Reading the interface of a minibinder for a DNA alkylation repair protein

The starting design is an 88-residue minibinder that lays a sheet of four strands against a mostly helical face of its target, a DNA alkylation repair protein from Streptococcus thermophilus.

Target sequence, possibly one domain of the protein: MEECWQHPYREFQYIAMGYLDKKKKEFRPEDFSKLKELAQTKSWWDSIDQLDRIIGEITFYYPETKDFVRQWSLDEDFWLRRIAIDHQLIRKELTDTDLLAEVICNNFGQTEFFINKAIGWSLRNYSKVNPDWVRDLLITMLVKWHLLVLGKQESICRI

Starting binder: DENEEKLDKVLDLLKSRGIKVMMFVDDREEKDTDAFIFGRDEKGGLFALHINFKEDEDGKEKKYTARMIEFPKDFLELFKEIKKIVKS

Modelled complex:
Amino acid sequence: MEECWQHPYREFQYIAMGYLDKKKKEFRPEDFSKLKELAQTKSWWDSIDQLDRIIGEITFYYPETKDFVRQWSLDEDFWLRRIAIDHQLIRKELTDTDLLAEVICNNFGQTEFFINKAIGWSLRNYSKVNPDWVRDLLITMLVKWHLLVLGKQESICRI
Amino acid sequence: DENEEKLDKVLDLLKSRGIKVMMFVDDREEKDTDAFIFGRDEKGGLFALHINFKEDEDGKEKKYTARMIEFPKDFLELFKEIKKIVKS
């Protein structure tokens, strides 16, 4: 009975890069459940950067979906947390900095290699736009790291 | 590569001083690497710094910056040593 599951994946993989790039603006808020499923699917982890961009498009044009991204930033699956951190990577001046700070601080202090790489990518990209904002966030992250070591882990970065 | 070696030397210096480190690196571009480094010593002293390694397209000119983001006086001599490694 799992044969149709495998068949849709293979066809989707054959056209995935071209299809996703051509169709990224056609995705809507109701697509979040399917996109979540794809992000958690092993055969799709090589395409995670394209999923970042699709989520970024949806949240840009449909700001009510930001609540889904906030939930993803706290998910036990680090692939969802990675998308939450990096979904604004290419937004430059249009970055929602409150959301960026929230999703980074929800994940700061962890030892997950992919999460720390995602944080580094977002900090670097936004530092090209507003380095003073990034400096202030780094100071906040430093304080949070100190509090975590002292066992005071209720987040300063809560919204 | 050369930027990775310099970062490793900075990390070795910090480890030799008993400093615990958290680092966030963007090295996706071969000639332009950013590192955001947080350090904490055993006395609870804290610092943060930003290091960038950048070279031009033909590799003839290299630019290195190191900026203190939060660096108390107790770490100023350490920062001077870090700058020597970065500029070497």
């Amino acid at each position: 009975m799992e044969e149709c599951w495998q068949h849709p994946y293979r066809e989707f993989q054959y056209i995935a890069m071209g299809y996703l790039d051509k169709k990224k603006k056609e995705f809507r808020p109701e697509d979040f459940s399917k996109l979540k499923e794809l992000a958690q699917t092993k055969s799709w982890w090589d395409s995670i950067d394209q999923l970042d961009r699709i989520i970024g498009e949806i949240t840009f044009y449909y700001p009510e979906t930001k609540d889904f991204v906030r939930q993803w930033s706290l998910d036990e699956d680090f692939w969802l947390r990675r998308i939450a951190i990096d979904h604004q990577l290419i937004r430059k001046e249009l970055t929602d900095t409150d959301l960026l700070a929230e999703v980074i601080c929800n994940n700061f202090g962890q030892t997950e290699f992919f999460i720390n790489k995602a944080i580094g990518w977002s900090l670097r990209n936004y530092s090209k736009v507003n380095p003073d904002w990034v400096r202030d966030l780094l100071i906040t992250m430093l304080v949070k790291w100190h509090l975590l070591v002292l066992g005071k882990q209720e987040s300063i970065c809560r919204i | 590569d050369e930027n990775e070696e310099k970062l490793d030397k900075v990390l070795d210096l910090l480890k030799s001083r008993g400093i615990k480190v958290m680092m966030f690196v963007d090295d996706r571009e071969e000639k332009d690497t950013d590192a955001f480094i947080f350090g904490r010593d055993e006395k609870g002293g804290l610092f943060a710094l930003h290091i960038n390694f950048k070279e031009d397209e033909d590799g003839k000119e290299k630019k290195y910056t190191a900026r203190m983001i939060e660096f108390p006086k107790d770490f100023l001599e350490l920062f001077k040593e870090i700058k020597k490694i970065v500029k070497s």

The binder's Met22, Phe24, Phe36, Phe38 and Leu46 cover a hydrophobic stretch of the target that includes Phe108, Ile119, Leu123, Leu138, Met141, Leu142 and Trp145. Beside it, the binder's Asp26, Glu29, Asp32 and Asp34 form salt bridges with the target's Arg124, and Asp27 pairs with the target's Lys117.

All structures and binding outcomes here are computed predictions, not measurements. Each trial makes substitutions in the binder and is compared with the baseline, the best design so far.

Trial 1. What happens with Phe24Leu, Phe36Met and Gly39Ala?

Result: The variant comes out far behind in the prediction, with no reliable pose. Phe24 had rested on the target's Phe108, Asn116, Ile119 and Met141, and Phe36 on Leu123, Arg124 and Leu138, while Gly39 only grazed Trp145. Losing two broad rings may leave the surface poorly filled, though no substitution is tested alone.

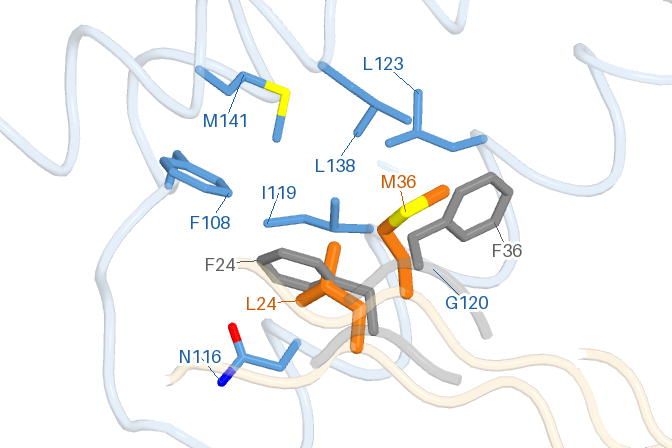
Phe24Leu and Phe36Met near the target's Phe108, Ile119 and Leu138, with old side chains gray, new ones orange and target residues blue. In every panel, a dashed line is a polar contact in that particular model; only those that persist from model to model count as bonds in the text.

Trial 2. What does Ala66Leu do?

Result: Predicted affinity is about unchanged, and the baseline stays. Neither side chain at this fourth-strand position keeps contact with the target, so the extra bulk probably has nothing to grip.

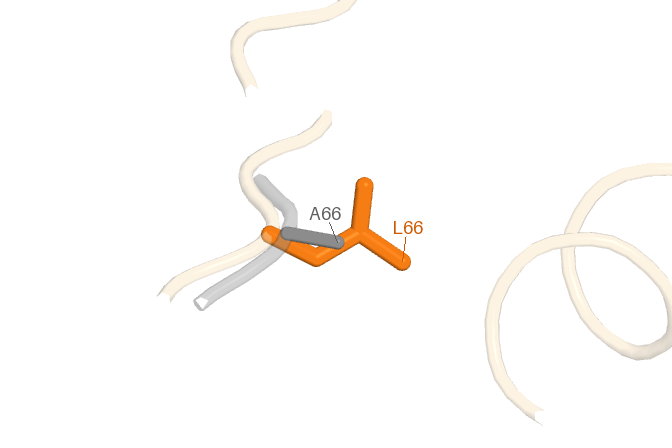
Ala66Leu, with no target residue near enough to draw.

Trial 3. How does Glu70Arg fare?

Result: It is predicted to bind more tightly and becomes the baseline. Glutamate and arginine both lie against the target's Leu142 from the fourth strand. The charge reverses, but no new salt bridge appears, so the contacts leave the gain unexplained.

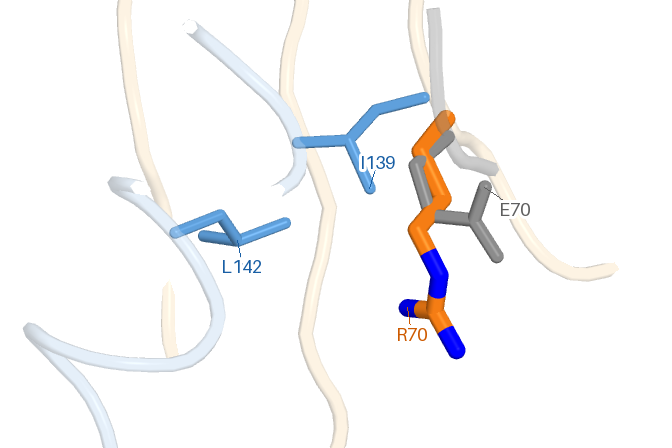
Glu70Arg beside the target's Ile139 and Leu142.

Trial 4. What follows from Phe36Tyr with Ile69Val?

Result: Predicted affinity decreases sharply. Tyr36 keeps the target's Leu123 and Leu138 but loses Arg124, as does the salt bridge from the binder's Asp26. Val69 retains the target's Leu138 and adds Arg135. The tyrosine hydroxyl may disturb the arrangement around Arg124, but valine's share cannot be separated.

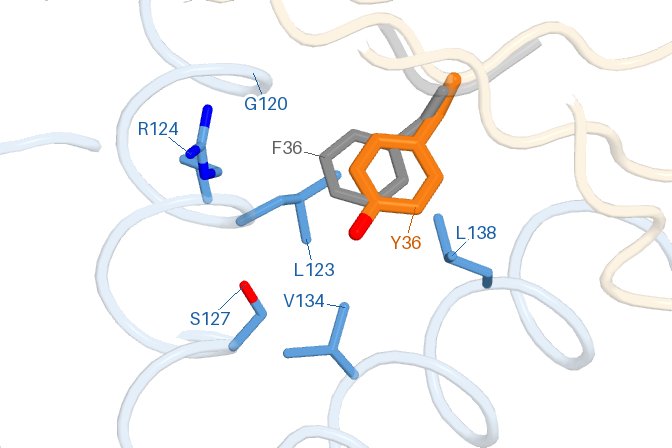
Phe36Tyr among the target's Leu123, Arg124, Ser127 and Leu138.

Trial 5. What is the effect of Met22Gln?

Result: The design is predicted to bind much more weakly. Methionine, on the first strand, touches the target's Phe108, Gly109 and Trp145. Glutamine loses Phe108 while gaining hydrogen bonds to Asn116 and the backbone of Gln110. These apparently fail to repay the cost of taking an amide out of water and placing it among aromatic rings.

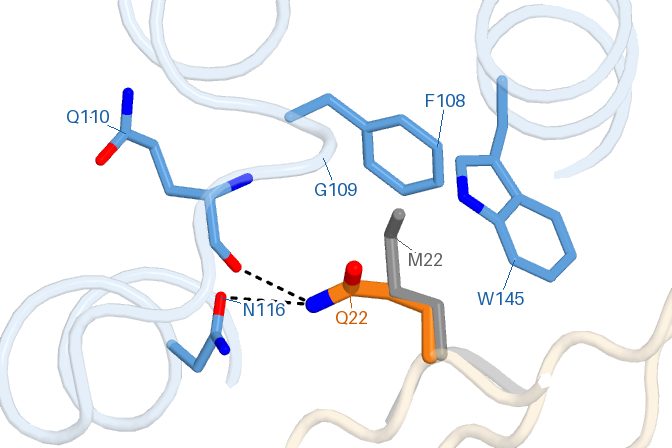
Met22Gln with the target's Phe108, Gln110, Asn116 and Trp145.

Trial 6. How do Asp34Glu and Gly44Ser compare with the baseline?

Result: The pair falls far behind in the prediction. Glu34 preserves the salt bridge to the target's Arg124, but the binder's Phe36 no longer touches that arginine, and Ser44 loses glycine's faint contact with the target's His146. The longer acid may shift Arg124, or position 44 may need glycine's backbone freedom.

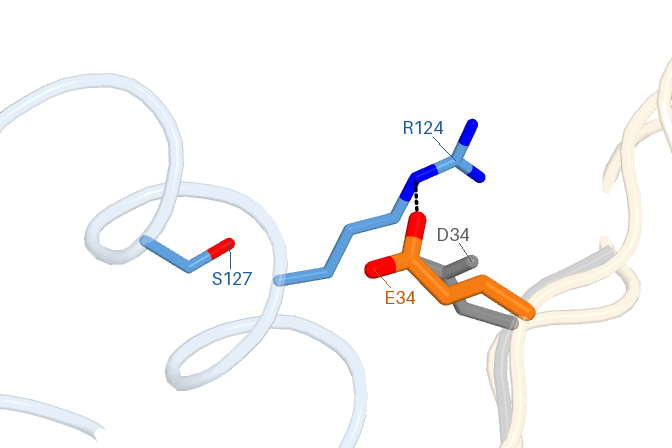
Asp34Glu next to the target's Arg124 and Ser127.

Trial 7. What comes of Lys20Met, Arg28Met and Leu46Asn?

Result: Predicted affinity decreases greatly, and the model finds no dependable placement. Lys20 had touched the target's Trp145, Arg28 had lain on Trp121 and hydrogen-bonded to Asn125, and Leu46 had covered Leu142 and His146. Methionine cannot replace that hydrogen bond, and asparagine is a polar substitute for leucine, so either could contribute.

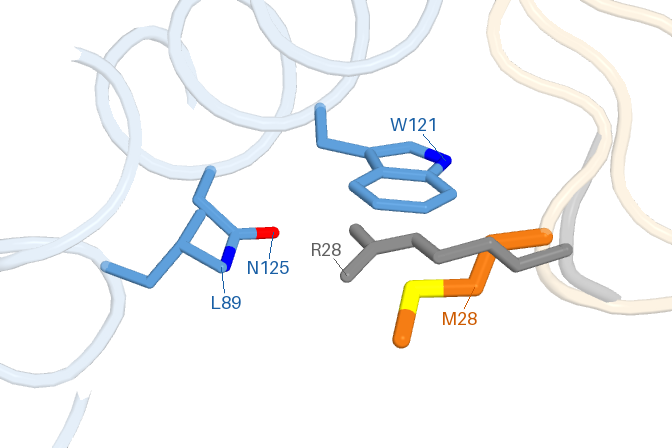
Arg28Met near the target's Leu89, Trp121 and Asn125.

Trial 8. What about Phe24His with Val25Leu?

Result: This variant is predicted to bind far more weakly, and its pose is uncertain. Histidine brings a smaller, polar ring to the position that faced the target's Phe108, Ile119 and Met141, plausibly a poor match. Leucine also enlarges a side chain that sat against the target's Lys117, so the cause remains open.

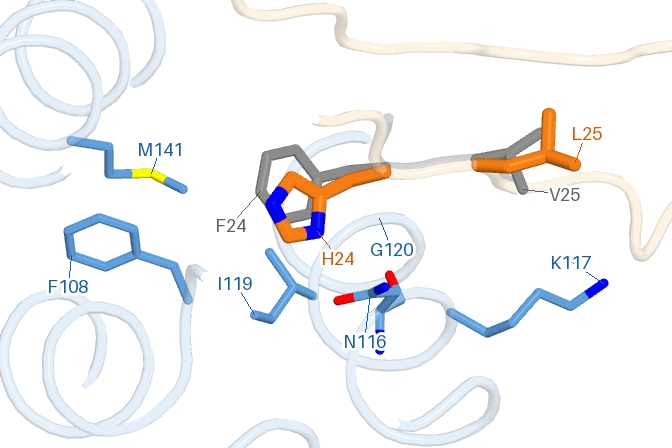
Phe24His and Val25Leu by the target's Phe108, Lys117, Ile119 and Met141.

Trial 9. Where does Arg40Gln leave the design?

Result: It comes out far behind in the prediction. Like arginine, glutamine on this second-strand site touches the target's Trp145 and Val149 and hydrogen-bonds to His146, so the contacts do not account for the loss. Arginine's length or positive charge may matter beside the aromatic rings.

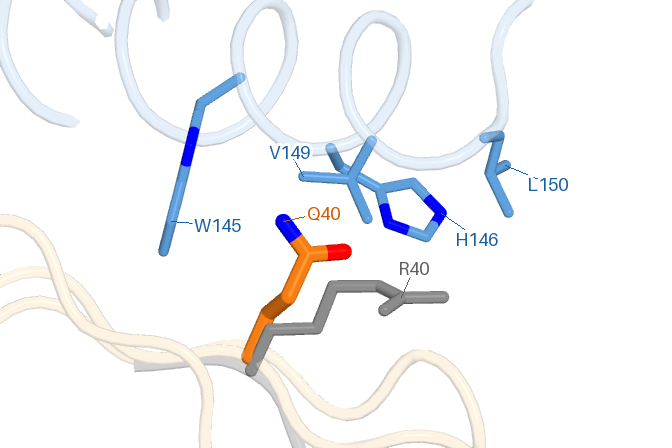
Arg40Gln against the target's Trp145, His146 and Val149.

Trial 10. What does Asp27Trp change?

Result: Predicted affinity decreases steeply, and no trustworthy pose remains. This loop aspartate had formed a salt bridge with the target's Lys117. Tryptophan removes the charge and adds a bulky ring, which suggests that a small acid suits the site.

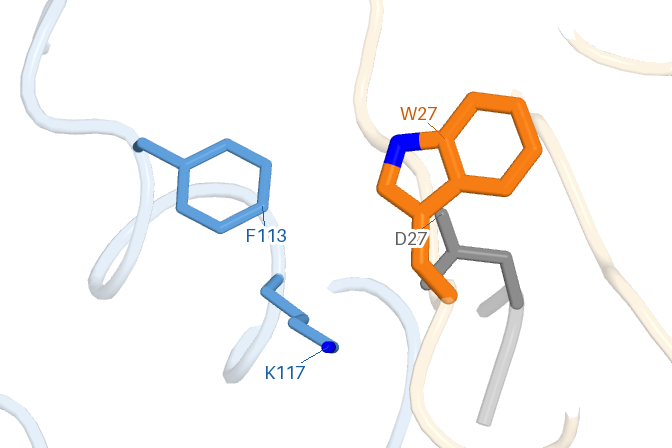
Asp27Trp near the target's Phe113 and Lys117.

Trial 11. How do Asp32Glu, Ile69Leu and Arg70Lys fare together?

Result: The design is predicted to bind much more weakly, without a settled pose. Asp32 had held the target's Arg124 through a salt bridge and a backbone hydrogen bond, while Ile69 touched Leu138 and Arg70 touched Leu142. Each substitution keeps its chemical class, so length or shape probably matters at one or more of these sites.

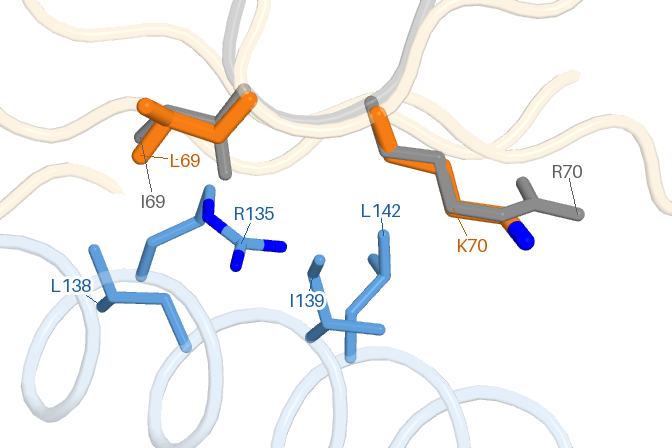
Ile69Leu and Arg70Lys beside the target's Arg135, Leu138 and Leu142.

Trial 12. What happens with Lys20Ile, Phe24Trp and Ile69Asp?

Result: The prediction puts this variant far behind and cannot place it reliably. Tryptophan may crowd the site between the target's Phe108 and Ile119, aspartate brings charge where isoleucine met Leu138, and Ile20 replaces a flexible contact with Trp145. Leucine, histidine and tryptophan at binder position 24 have all accompanied large losses, though never alone.

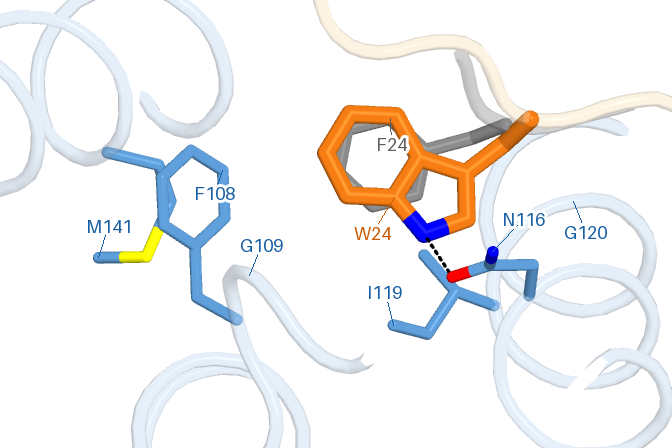
Phe24Trp among the target's Phe108, Asn116, Ile119 and Met141.

Trial 13. What is the outcome of Gly44Arg?

Result: Predicted affinity decreases by a wide margin. Glycine brushes the target's His146, whereas arginine finds no lasting partner. Elsewhere, the binder's Asp26 loses its salt bridge to the target's Arg124, and Phe36 loses its contact there. As with Ser44, a side chain here might strain the third strand and shift the sheet.

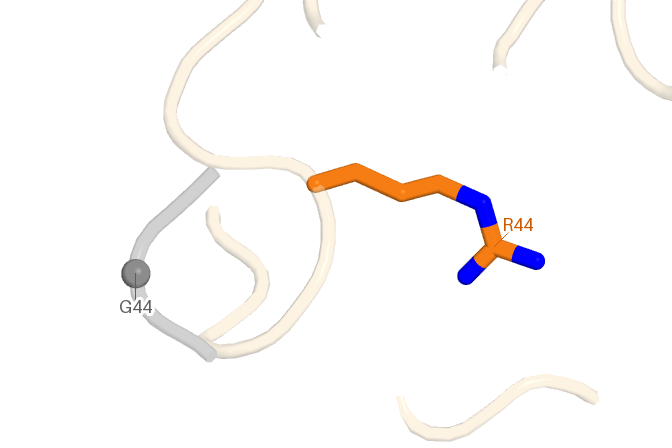
Gly44Arg, with the old binder laid onto the new pose and no target residue close enough to draw.

Trial 14. What do Asp1Ser and Glu29Gln do?

Result: They come out ahead in the prediction and join the baseline. Neither loop position holds a steady target contact before or after, since the starting salt bridge of Glu29 is already absent in the baseline. Two negative charges go, and the binder's Arg28 approaches the target's like-charged Arg124, but the contacts offer no explanation for the gain.

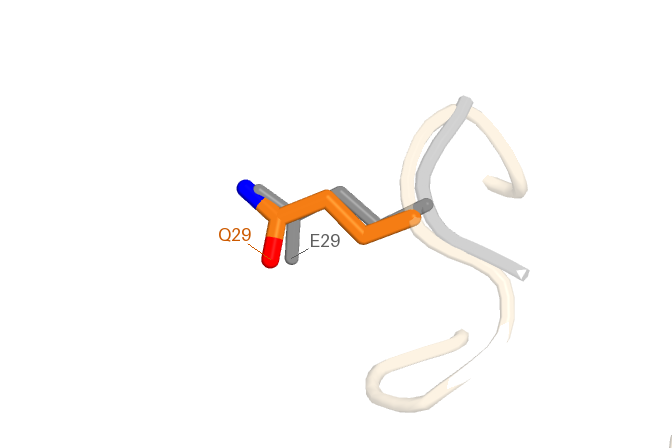
Glu29Gln, with no target residue within drawing range.

Trial 15. How does Met22Gln fare alongside Arg67Phe?

Result: The pair is predicted to bind far more weakly. Gln22 hydrogen-bonds to the target's Asn116 and keeps Trp145 but loses Gly109, while position 67 has no steady contact in either form. The binder's Ile69 and Arg70 also lose the target's Leu138 and Leu142. This agrees with trial 5, where glutamine alone brought a large loss.

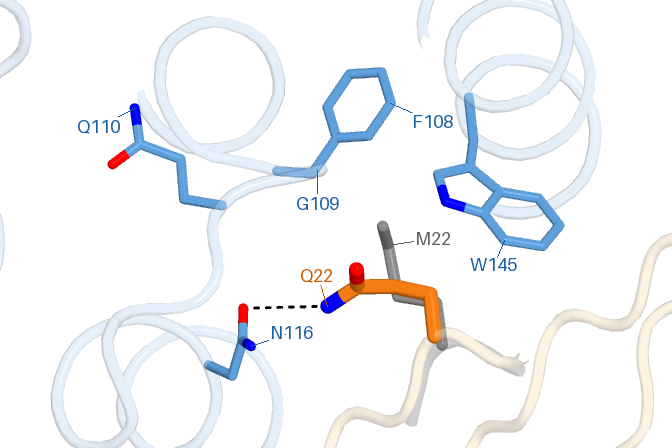
Met22Gln near the target's Gly109, Asn116 and Trp145.

Trial 16. What follows from Lys20Glu, Phe38Leu and Phe75Leu?

Result: Predicted affinity increases, and all three are carried forward. Leu38 keeps phenylalanine's contacts with the target's Leu138, Met141, Leu142 and Trp145, Glu20 rests more fully on Trp145 than lysine did, and position 75 stays off the interface. The binder's Phe24 now reaches the target's Leu138, Asp32 gains a backbone hydrogen bond to Arg124, and Arg28 moves away from that like charge, although Ile69 trades Leu138 for Arg135 and Arg70 leaves Leu142. The smaller leucine may let the sheet settle better, but its contribution is not isolated.

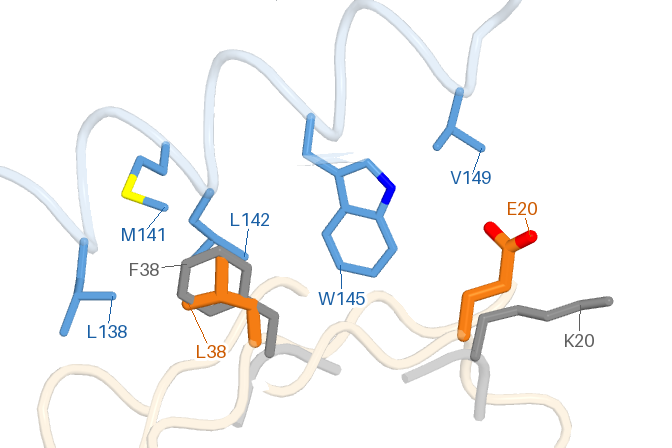
Phe38Leu and Lys20Glu by the target's Leu138, Met141, Leu142 and Trp145.

Trial 17. What comes of Gln29Asp, Phe47Ala and Ile69Pro?

Result: The variant comes out behind in the prediction. Asp29 has no steady target contact, and position 47 still only skims the target's Leu142. Pro69 moves from the target's Arg135 to Ile139, and the binder's Phe24 loses Leu138. Proline lacks the backbone amide hydrogen that strands use to pair, and alanine removes a large side chain, so either may loosen the sheet.

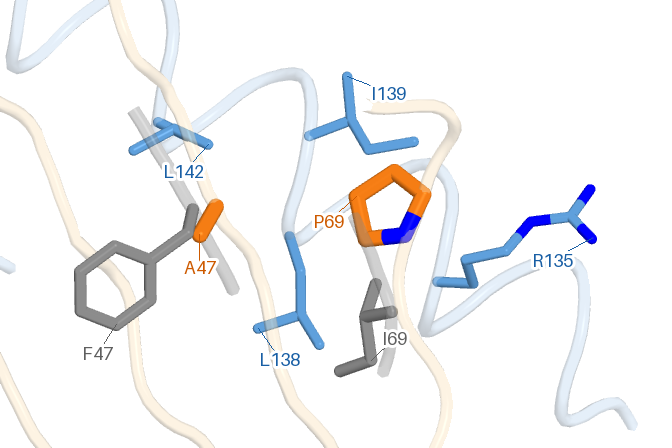
Ile69Pro and Phe47Ala near the target's Arg135, Ile139 and Leu142.

The best design is that of trial 16, which carries Asp1Ser, Lys20Glu, Glu29Gln, Phe38Leu, Glu70Arg and Phe75Leu. It has a confidently modelled interface and is predicted to bind much more tightly than the start.

Final binder: SENEEKLDKVLDLLKSRGIEVMMFVDDRQEKDTDAFILGRDEKGGLFALHINFKEDEDGKEKKYTARMIRFPKDLLELFKEIKKIVKS

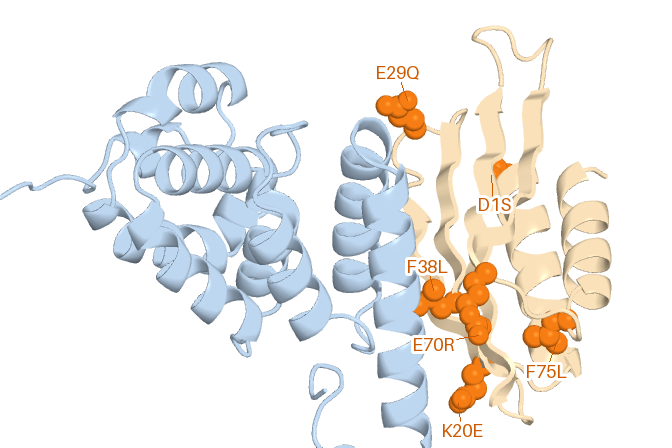
The final complex, with the target pale blue, the binder pale orange and side chains that differ from the start as orange spheres.

For this target, the predictions favor a hydrophobic sheet face bordered by short acids. On the binder, that means Met22 by the target's Phe108 and Trp145, Phe24 and Phe36 over the patch from Ile119 to Leu138, and Leu38 and Leu46 around Leu142. Binder aspartates at 26, 32 and 34 hold the target's Arg124, and Asp27 meets Lys117. Single substitutions support Met22, Asp27, Arg40, Gly44 and Arg70 most directly, while the other preferences rest on contacts or combined changes.

The predictions disfavor glutamine at binder positions 22 and 40, tryptophan at 27 and arginine at 44. With less certainty, they also weigh against replacing the phenylalanines at 24 and 36, lengthening the acids at 32 and 34, and putting proline in the fourth strand.